Scientist: How does the starting minibinder sit on its target, a YybH family protein from an uncultured Shewanella species?

The target sequence: MIKKIVGLCLFFFSFLTYAVPTDEILSVLEKQETAWNKGDITAYMEGYWHNEQLRFVSEGEFQFGWQNMLNAYQANDVDKSALGQLSFVVDEIKMLNNDAAVVTGNWSIIRTKDNPKGVFTLLMERKNDVWVITQDHSSSGKS

The starting design: SSAMDKIMGNPEFQKEMVALMEKGFEELKKEVGDDDEEAIEAYFEMADSIQKMMRYFQRRAQQ

This is the structural model for those sequences.
Amino acid sequence: MIKKIVGLCLFFFSFLTYAVPTDEILSVLEKQETAWNKGDITAYMEGYWHNEQLRFVSEGEFQFGWQNMLNAYQANDVDKSALGQLSFVVDEIKMLNNDAAVVTGNWSIIRTKDNPKGVFTLLMERKNDVWVITQDHSSSGKS
Amino acid sequence: SSAMDKIMGNPEFQKEMVALMEKGFEELKKEVGDDDEEAIEAYFEMADSIQKMMRYFQRRAQQ
């Protein structure tokens, strides 16, 4: 199993890419994965709209505000190994118009102690030529 | 985009790749224990590279 994974990595190494609207949206999620996997919560938060009206779900309730979301992550950030390895799988990017999209998919975190996972629906908007997440509705499918 | 891009960028294929990474980590822990920080970090670096590759093909499949 590990040998098959290593062989696949060697086969599909780096290539030059061209930006299109969906490329920019996917780049936001890739940057978030990279930041999380380095333990950099502040960089992870850069994928979100820096505004008090940012909406997200925490423990089954709507929460609001970029700073509130950051504070929630930092209050629980005790150990970099506790963050684990985050992976997104994007199922669909539905462009609503040139400046808005709905993104659906799955998230998974490999951690030493557990493997939480779930689904997400994101509203993403282009604000000042930058794509950001303005609403994040994510759930856990632990059981 | 090519047939390869559509296969490698397919969400169901990528879910299978994530599942393989999950299972591979469980097998690693059985072999080296869950407190071998060097082995765990090396595994996460490999997993990170696989994720970047999956994203690369997903972008190509969207074109």

Colleague: Its second helix lies along the target's strands, with binder Phe25 against target Ile110 and Thr112. Its third helix runs from target Gln85 to a helix bearing Leu26, Glu30 and Glu33. Every structure and every gain, loss or neutral effect here is computed, not measured. Each step alters the template, meaning the best design so far.

Scientist: Take histidine in place of the binder's Phe25. Stronger, weaker or no change?

Colleague: Weaker, by prediction. Histidine keeps target Ile110 but loses Thr112, and binder Glu22 loses its hydrogen bond to target Ser108. A smaller, more polar ring probably covers this patch less well. Phe25 stays.

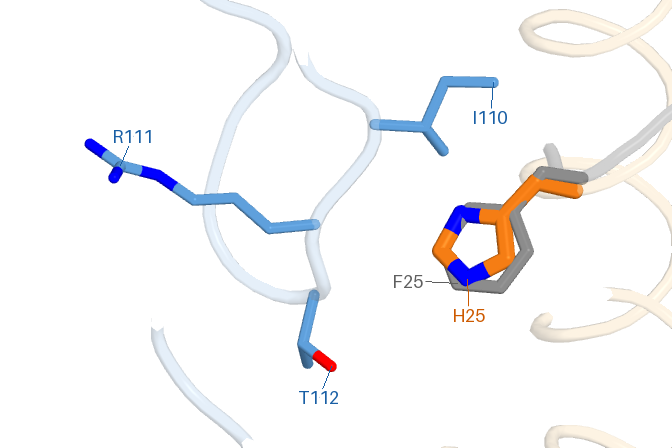
Histidine in place of Phe25 near target Ile110 and Thr112, with the old side chain gray, the new one orange and target residues blue. Here and below, any dashes link polar atoms that lie close in one sampled model; the text follows the consensus of the predictions, so the two can differ.

Scientist: What follows from alanine in place of Glu22, with phenylalanine in place of Tyr56?

Colleague: Enhanced predicted binding, so both enter the template. Alanine still touches target Ile110 but gives up glutamate's hydrogen bond to Ser108 and salt bridge to Lys117. Neither residue at 56 steadily contacts the target. The lost bonds don't explain the gain, and neither swap can take sole credit.

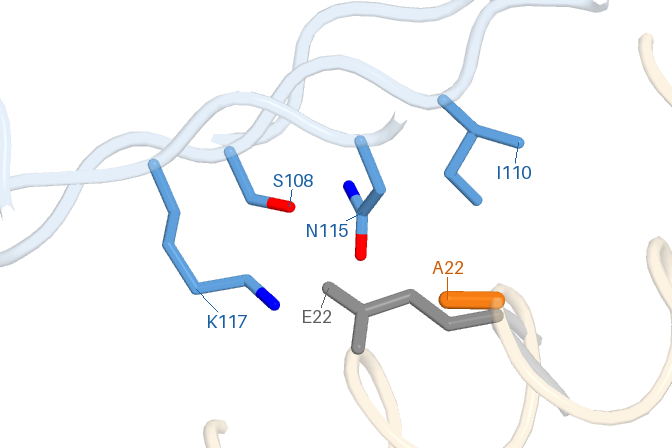
Alanine in place of Glu22, near target Ser108, Ile110 and Lys117.

Scientist: What is the net effect of glutamine in place of Arg55?

Colleague: Essentially none is predicted, and Arg55 stays. The salt bridge to target Glu33 becomes a hydrogen bond, and the bond to Phe88's backbone goes. Binder Gln51 gains a bond to target Asn37, which may help compensate.

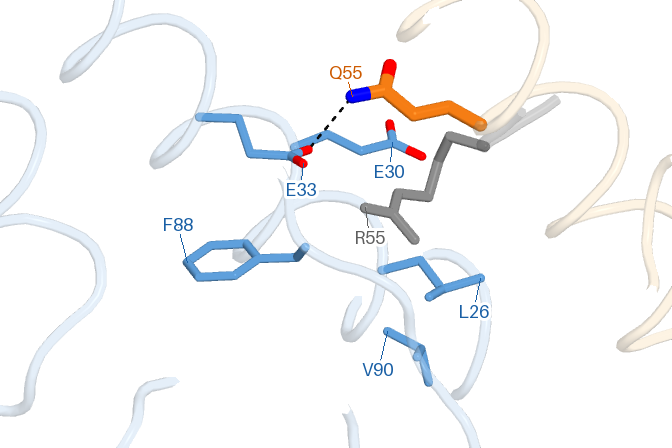
Glutamine in place of Arg55, near target Glu30, Glu33 and Phe88.

Scientist: Is binding preserved, improved or reduced with glutamate in place of Ala22 and glutamine in place of Ala47?

Colleague: Greatly reduced in the prediction, so both are dropped. Glutamate recovers its old contacts and Gln47 bonds to target Ser87, but binder Val18 leaves Ser87 and Gln51 loses its bond to target Gln85. The larger side chains may displace their neighbours.

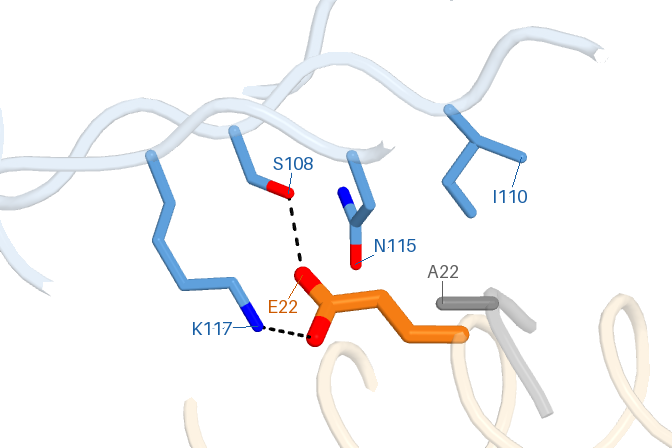
Glutamate in place of Ala22, near target Ser108, Asn115 and Lys117.

Scientist: Does asparagine in place of Gln51 make a weaker binder?

Colleague: It's predicted stronger, in fact, and joins the template. Asparagine keeps the hydrogen bonds to the target's Ser87 and Leu86 backbone, gives up Gln85 and settles against Glu33. The shorter amide seems to fit more comfortably along this strand.

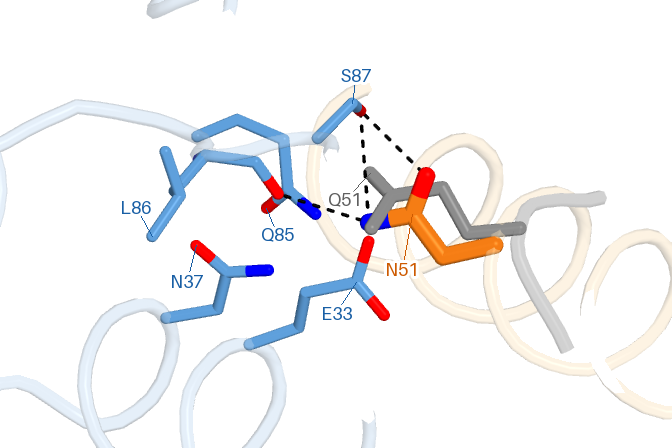
Asparagine in place of Gln51, near target Glu33, Leu86 and Ser87.

Scientist: Does glutamate in place of Asp34 enhance affinity?

Colleague: No, predicted affinity is comparable, and Asp34 stays. Either acid rests against target Thr112 from the binder's loop, so the extra length appears to add nothing.

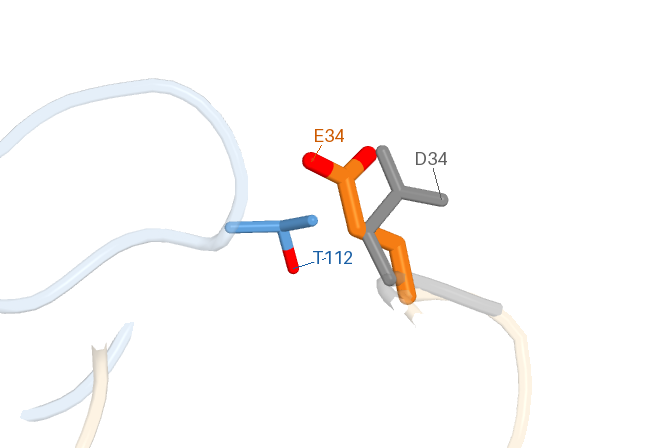
Glutamate in place of Asp34, beside target Thr112.

Scientist: How would you class tyrosine in place of Asp48, with lysine in place of Asn51?

Colleague: As a weaker binder, by prediction, so neither is kept. Tyrosine forfeits aspartate's hydrogen bond to target Asn37 and only grazes Thr34. Lysine keeps the strand hydrogen bonds but loses the packing against Glu33 and Ser87. Either could be responsible.

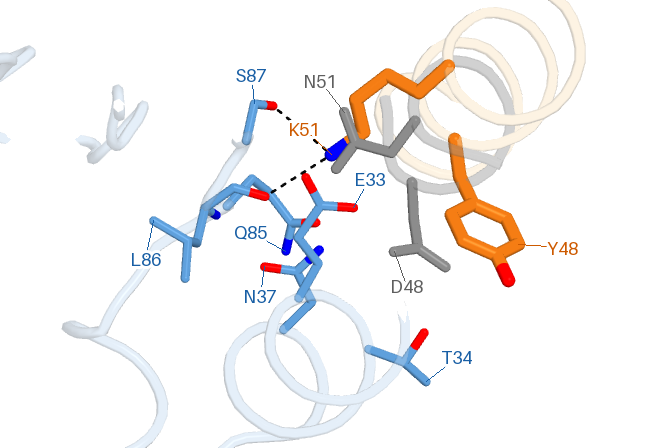
Tyrosine in place of Asp48 and lysine in place of Asn51, near target Glu33, Asn37 and Ser87.

Scientist: Sum up glutamate in place of Ala22, with leucine in place of Phe25.

Colleague: Sharply reduced predicted binding, and the template stands. Both original residues touch target Ile110, but the variant has no reliable placement, so I can't describe new contacts or divide the blame.

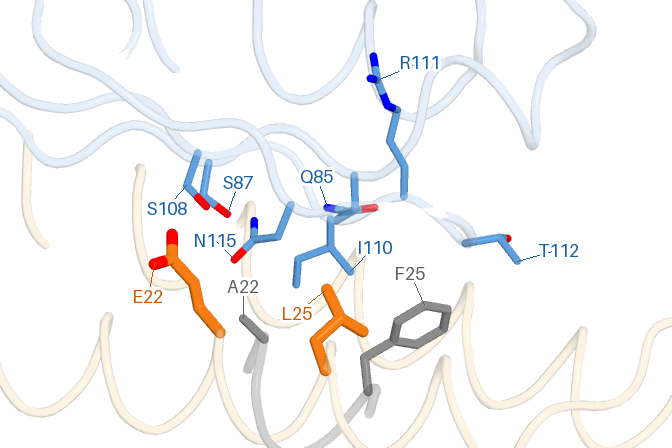
Glutamate in place of Ala22 and leucine in place of Phe25, overlaid on the template's pose near target Ile110 and Thr112.

Scientist: What's the balance for valine in place of Ala22 and threonine in place of Lys29?

Colleague: No net effect is predicted, so neither is adopted. Valine adds target Asn115 to the Ile110 contact, while threonine loses lysine's hydrogen bond to the Thr112 backbone. These may cancel, or both may matter little.

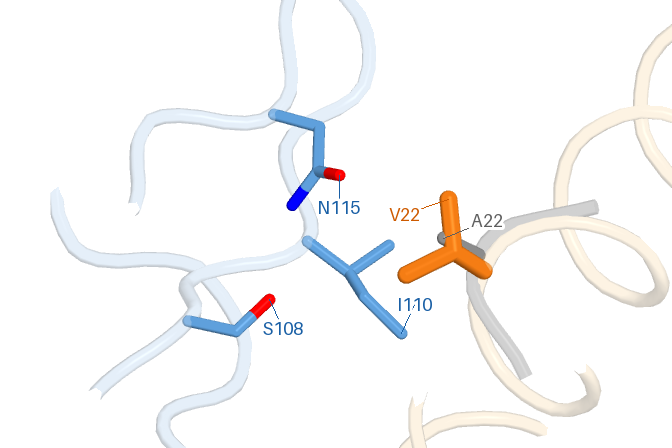
Valine in place of Ala22, near target Ile110 and Asn115.

Scientist: How does binding fare with histidine in place of Phe25 and phenylalanine in place of Asn51?

Colleague: It's predicted to fall steeply, and both are dropped. Histidine adds contacts with target Arg111 and Asn115, and Phe51 spreads from Gln85 to Ile110. But a phenyl ring cannot make asparagine's hydrogen bonds to Leu86 and Ser87. That loss may compound the cost histidine showed alone.

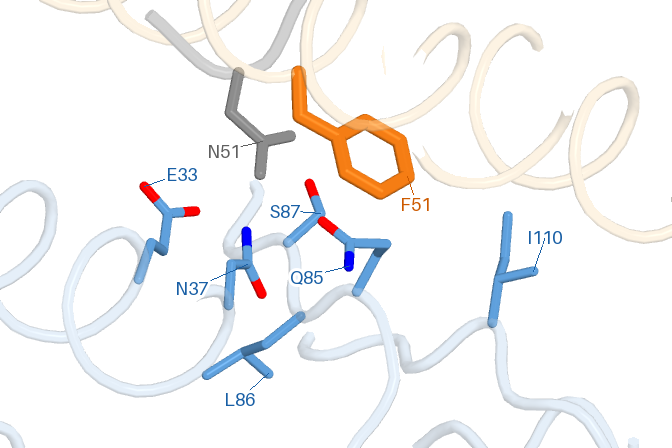
Phenylalanine in place of Asn51, near target Gln85, Leu86 and Ser87.

Scientist: Would tryptophan in place of Arg55 weaken binding?

Colleague: No, it's predicted to strengthen it, and becomes part of the template. Arginine made a salt bridge to target Glu33 and a hydrogen bond to Phe88's backbone. Tryptophan lies against Leu26, Leu29, Phe88 and Val90 while hydrogen bonding to Glu33. It probably buries a hydrophobic patch that arginine and glutamine leave largely uncovered.

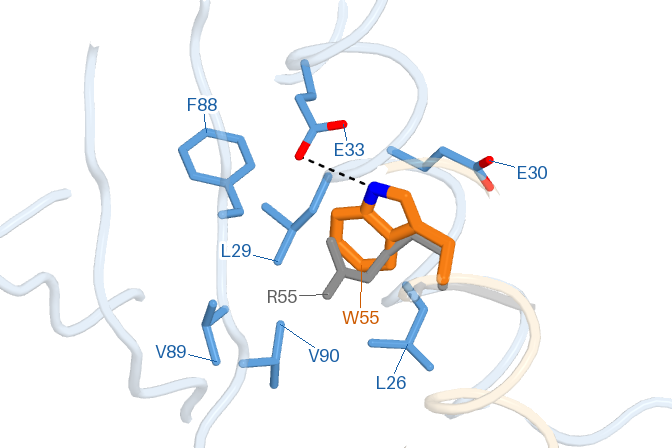
Tryptophan in place of Arg55, among target Leu26, Leu29, Glu33, Phe88 and Val90.

Scientist: Is affinity enhanced by glutamate in place of Phe25 and lysine in place of Arg59?

Colleague: No, predicted affinity is greatly diminished, so neither stays. Arg59 engaged target Leu26, Ser27 and Glu30, but the variant has no trustworthy pose to compare. A charge beside target Ile110 is a plausible culprit, though this step doesn't isolate it.

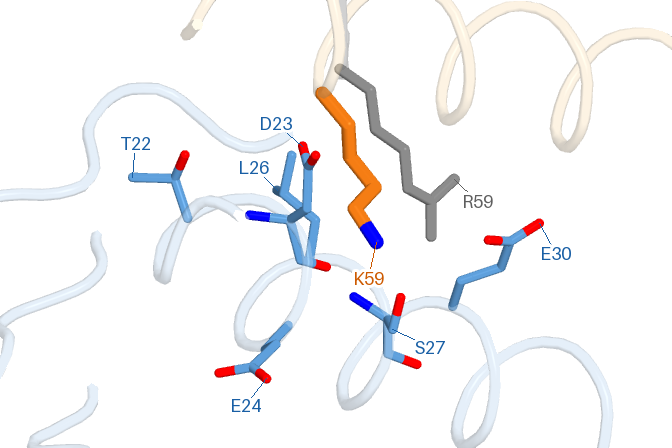
Lysine in place of Arg59, overlaid on the template's pose near target Leu26, Ser27 and Glu30.

Scientist: Which bin does leucine in place of Phe25 fall into by itself?

Colleague: Much weaker, in the prediction, with no dependable pose. Phe25 stays. Hydrophobicity alone seems insufficient against target Ile110 and Thr112, where the broad, flat ring may be what fits. This swap could also account for the earlier result with Glu22 and Leu25.

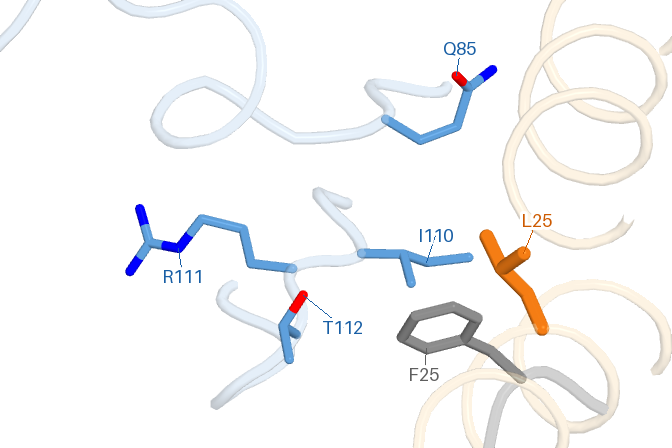
Leucine in place of Phe25, overlaid on the template's pose near target Ile110 and Thr112.

Scientist: What is the consequence of leucine in place of Ala22 and tyrosine in place of Phe25?

Colleague: Heavily reduced predicted binding, so both are discarded. The complex is too uncertain to read contacts from. Leucine's bulk or tyrosine's hydroxyl could disturb the original packing on target Ile110.

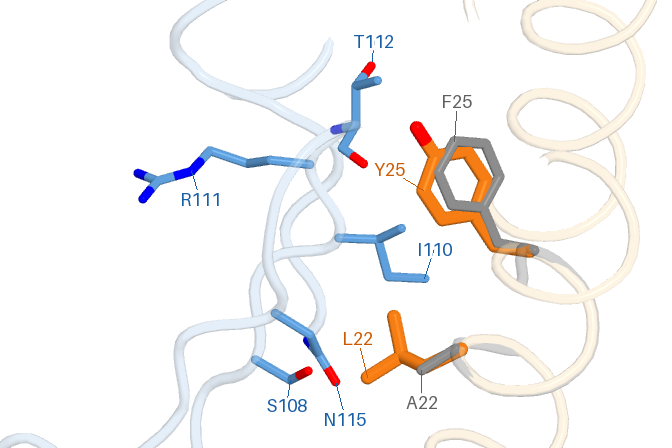
Leucine in place of Ala22 and tyrosine in place of Phe25, overlaid on the template's pose near target Ser108 and Ile110.

Scientist: And the net result of arginine in place of Phe44, with glycine in place of Arg59?

Colleague: A large predicted loss, without a credible pose, and the template stands. Phe44 lay against target Gln85 and Ile110, where a charge may fit poorly. Glycine cannot form Arg59's salt bridge to target Glu30 and tends to loosen helices. Either might be the cause.

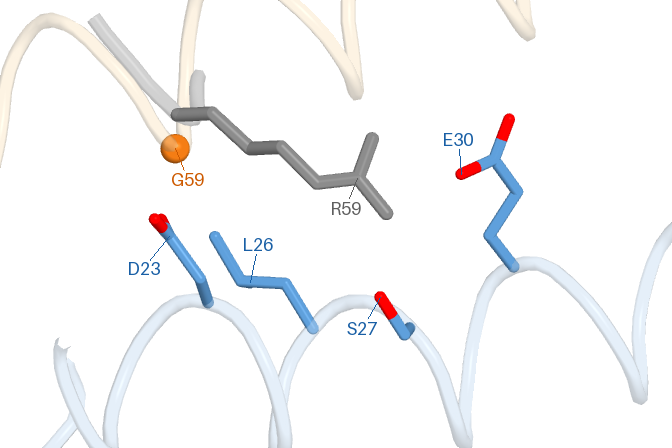
Glycine in place of Arg59, overlaid on the template's pose near target Ser27 and Glu30.

Scientist: Do threonine in place of Asp48 and arginine in place of Trp55 preserve, improve or reduce binding?

Colleague: They're predicted to reduce it, so neither is kept. Threonine holds target Asn37 but loses Gln85. Arginine regains the Glu33 salt bridge but abandons the hydrophobic patch, consistent with tryptophan's earlier advantage.

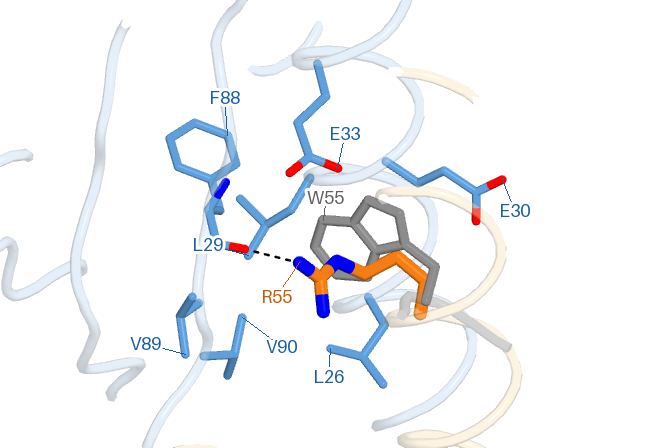
Arginine in place of Trp55, near target Leu29, Glu33 and Phe88.

Scientist: I wonder whether glutamine in place of Ala47, alone, makes a weaker binder.

Colleague: Yes, far weaker by prediction, and Ala47 stays. Glutamine keeps target Gln85 and reaches Ile110, but binder Asp48 loses its hydrogen bonds to target Asn37 and Gln85. Both variants with Gln47 disturb neighbouring contacts, suggesting little room here.

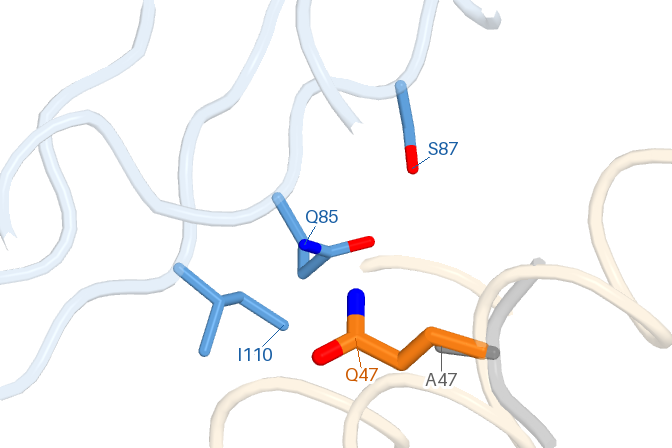
Glutamine in place of Ala47, near target Gln85 and Ile110.

Scientist: Do lysine in place of Met21 and arginine in place of Gln58 enhance affinity?

Colleague: Yes, predicted affinity rises, and both are kept. Methionine only brushed the target, whereas lysine hydrogen bonds to its Gln85 and Ser87. Arginine keeps target Leu26, packs against Val90 and bonds to Phe88's backbone instead of Val90's. Both long donors seem suited to these strands, but their contributions can't be separated.

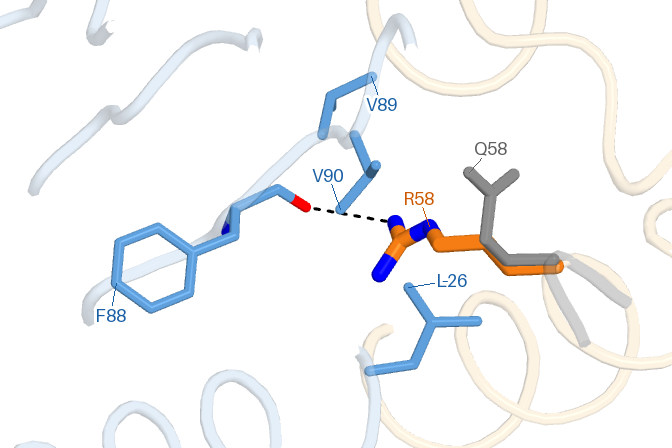
Arginine in place of Gln58, near target Leu26, Phe88 and Val90.

Scientist: Which design comes out best overall?

Colleague: That last one, predicted to bind far better than the start, with a confidently modelled interface. It carries Lys21, Ala22, Asn51, Trp55, Phe56 and Arg58.

Its sequence: SSAMDKIMGNPEFQKEMVALKAKGFEELKKEVGDDDEEAIEAYFEMADSINKMMWFFRRRAQQ

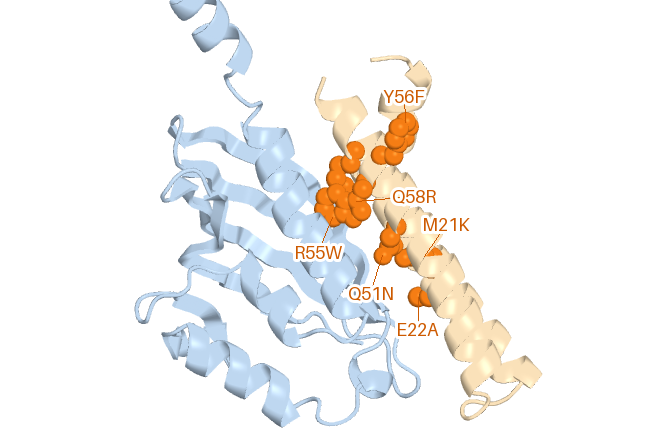
The final complex, with the target pale blue, the binder pale orange and side chains that differ from the start as orange spheres.

Scientist: So what does this target want from a binder?

Colleague: The predictions favor aromatic anchors: phenylalanine at binder position 25 against target Ile110 and Thr112, and tryptophan at 55 over target Leu26, Leu29, Phe88 and Val90. Between them, they favor a short amide at 51 bonding to the target's strand and a small alanine at 47.

Support for binder Lys21, Ala22, Phe44, Asp48, Phe56, Arg58 and Arg59 comes only from paired swaps. In the model, Phe44 adds packing on target Ile110, Lys21, Asp48 and Arg58 supply hydrogen bonds, and Arg59 meets the acidic Asp23 and Glu30 of the target.

The predictions argue against replacing Phe25, putting glutamine at 47, or adding contacts at the expense of a neighbour's fit.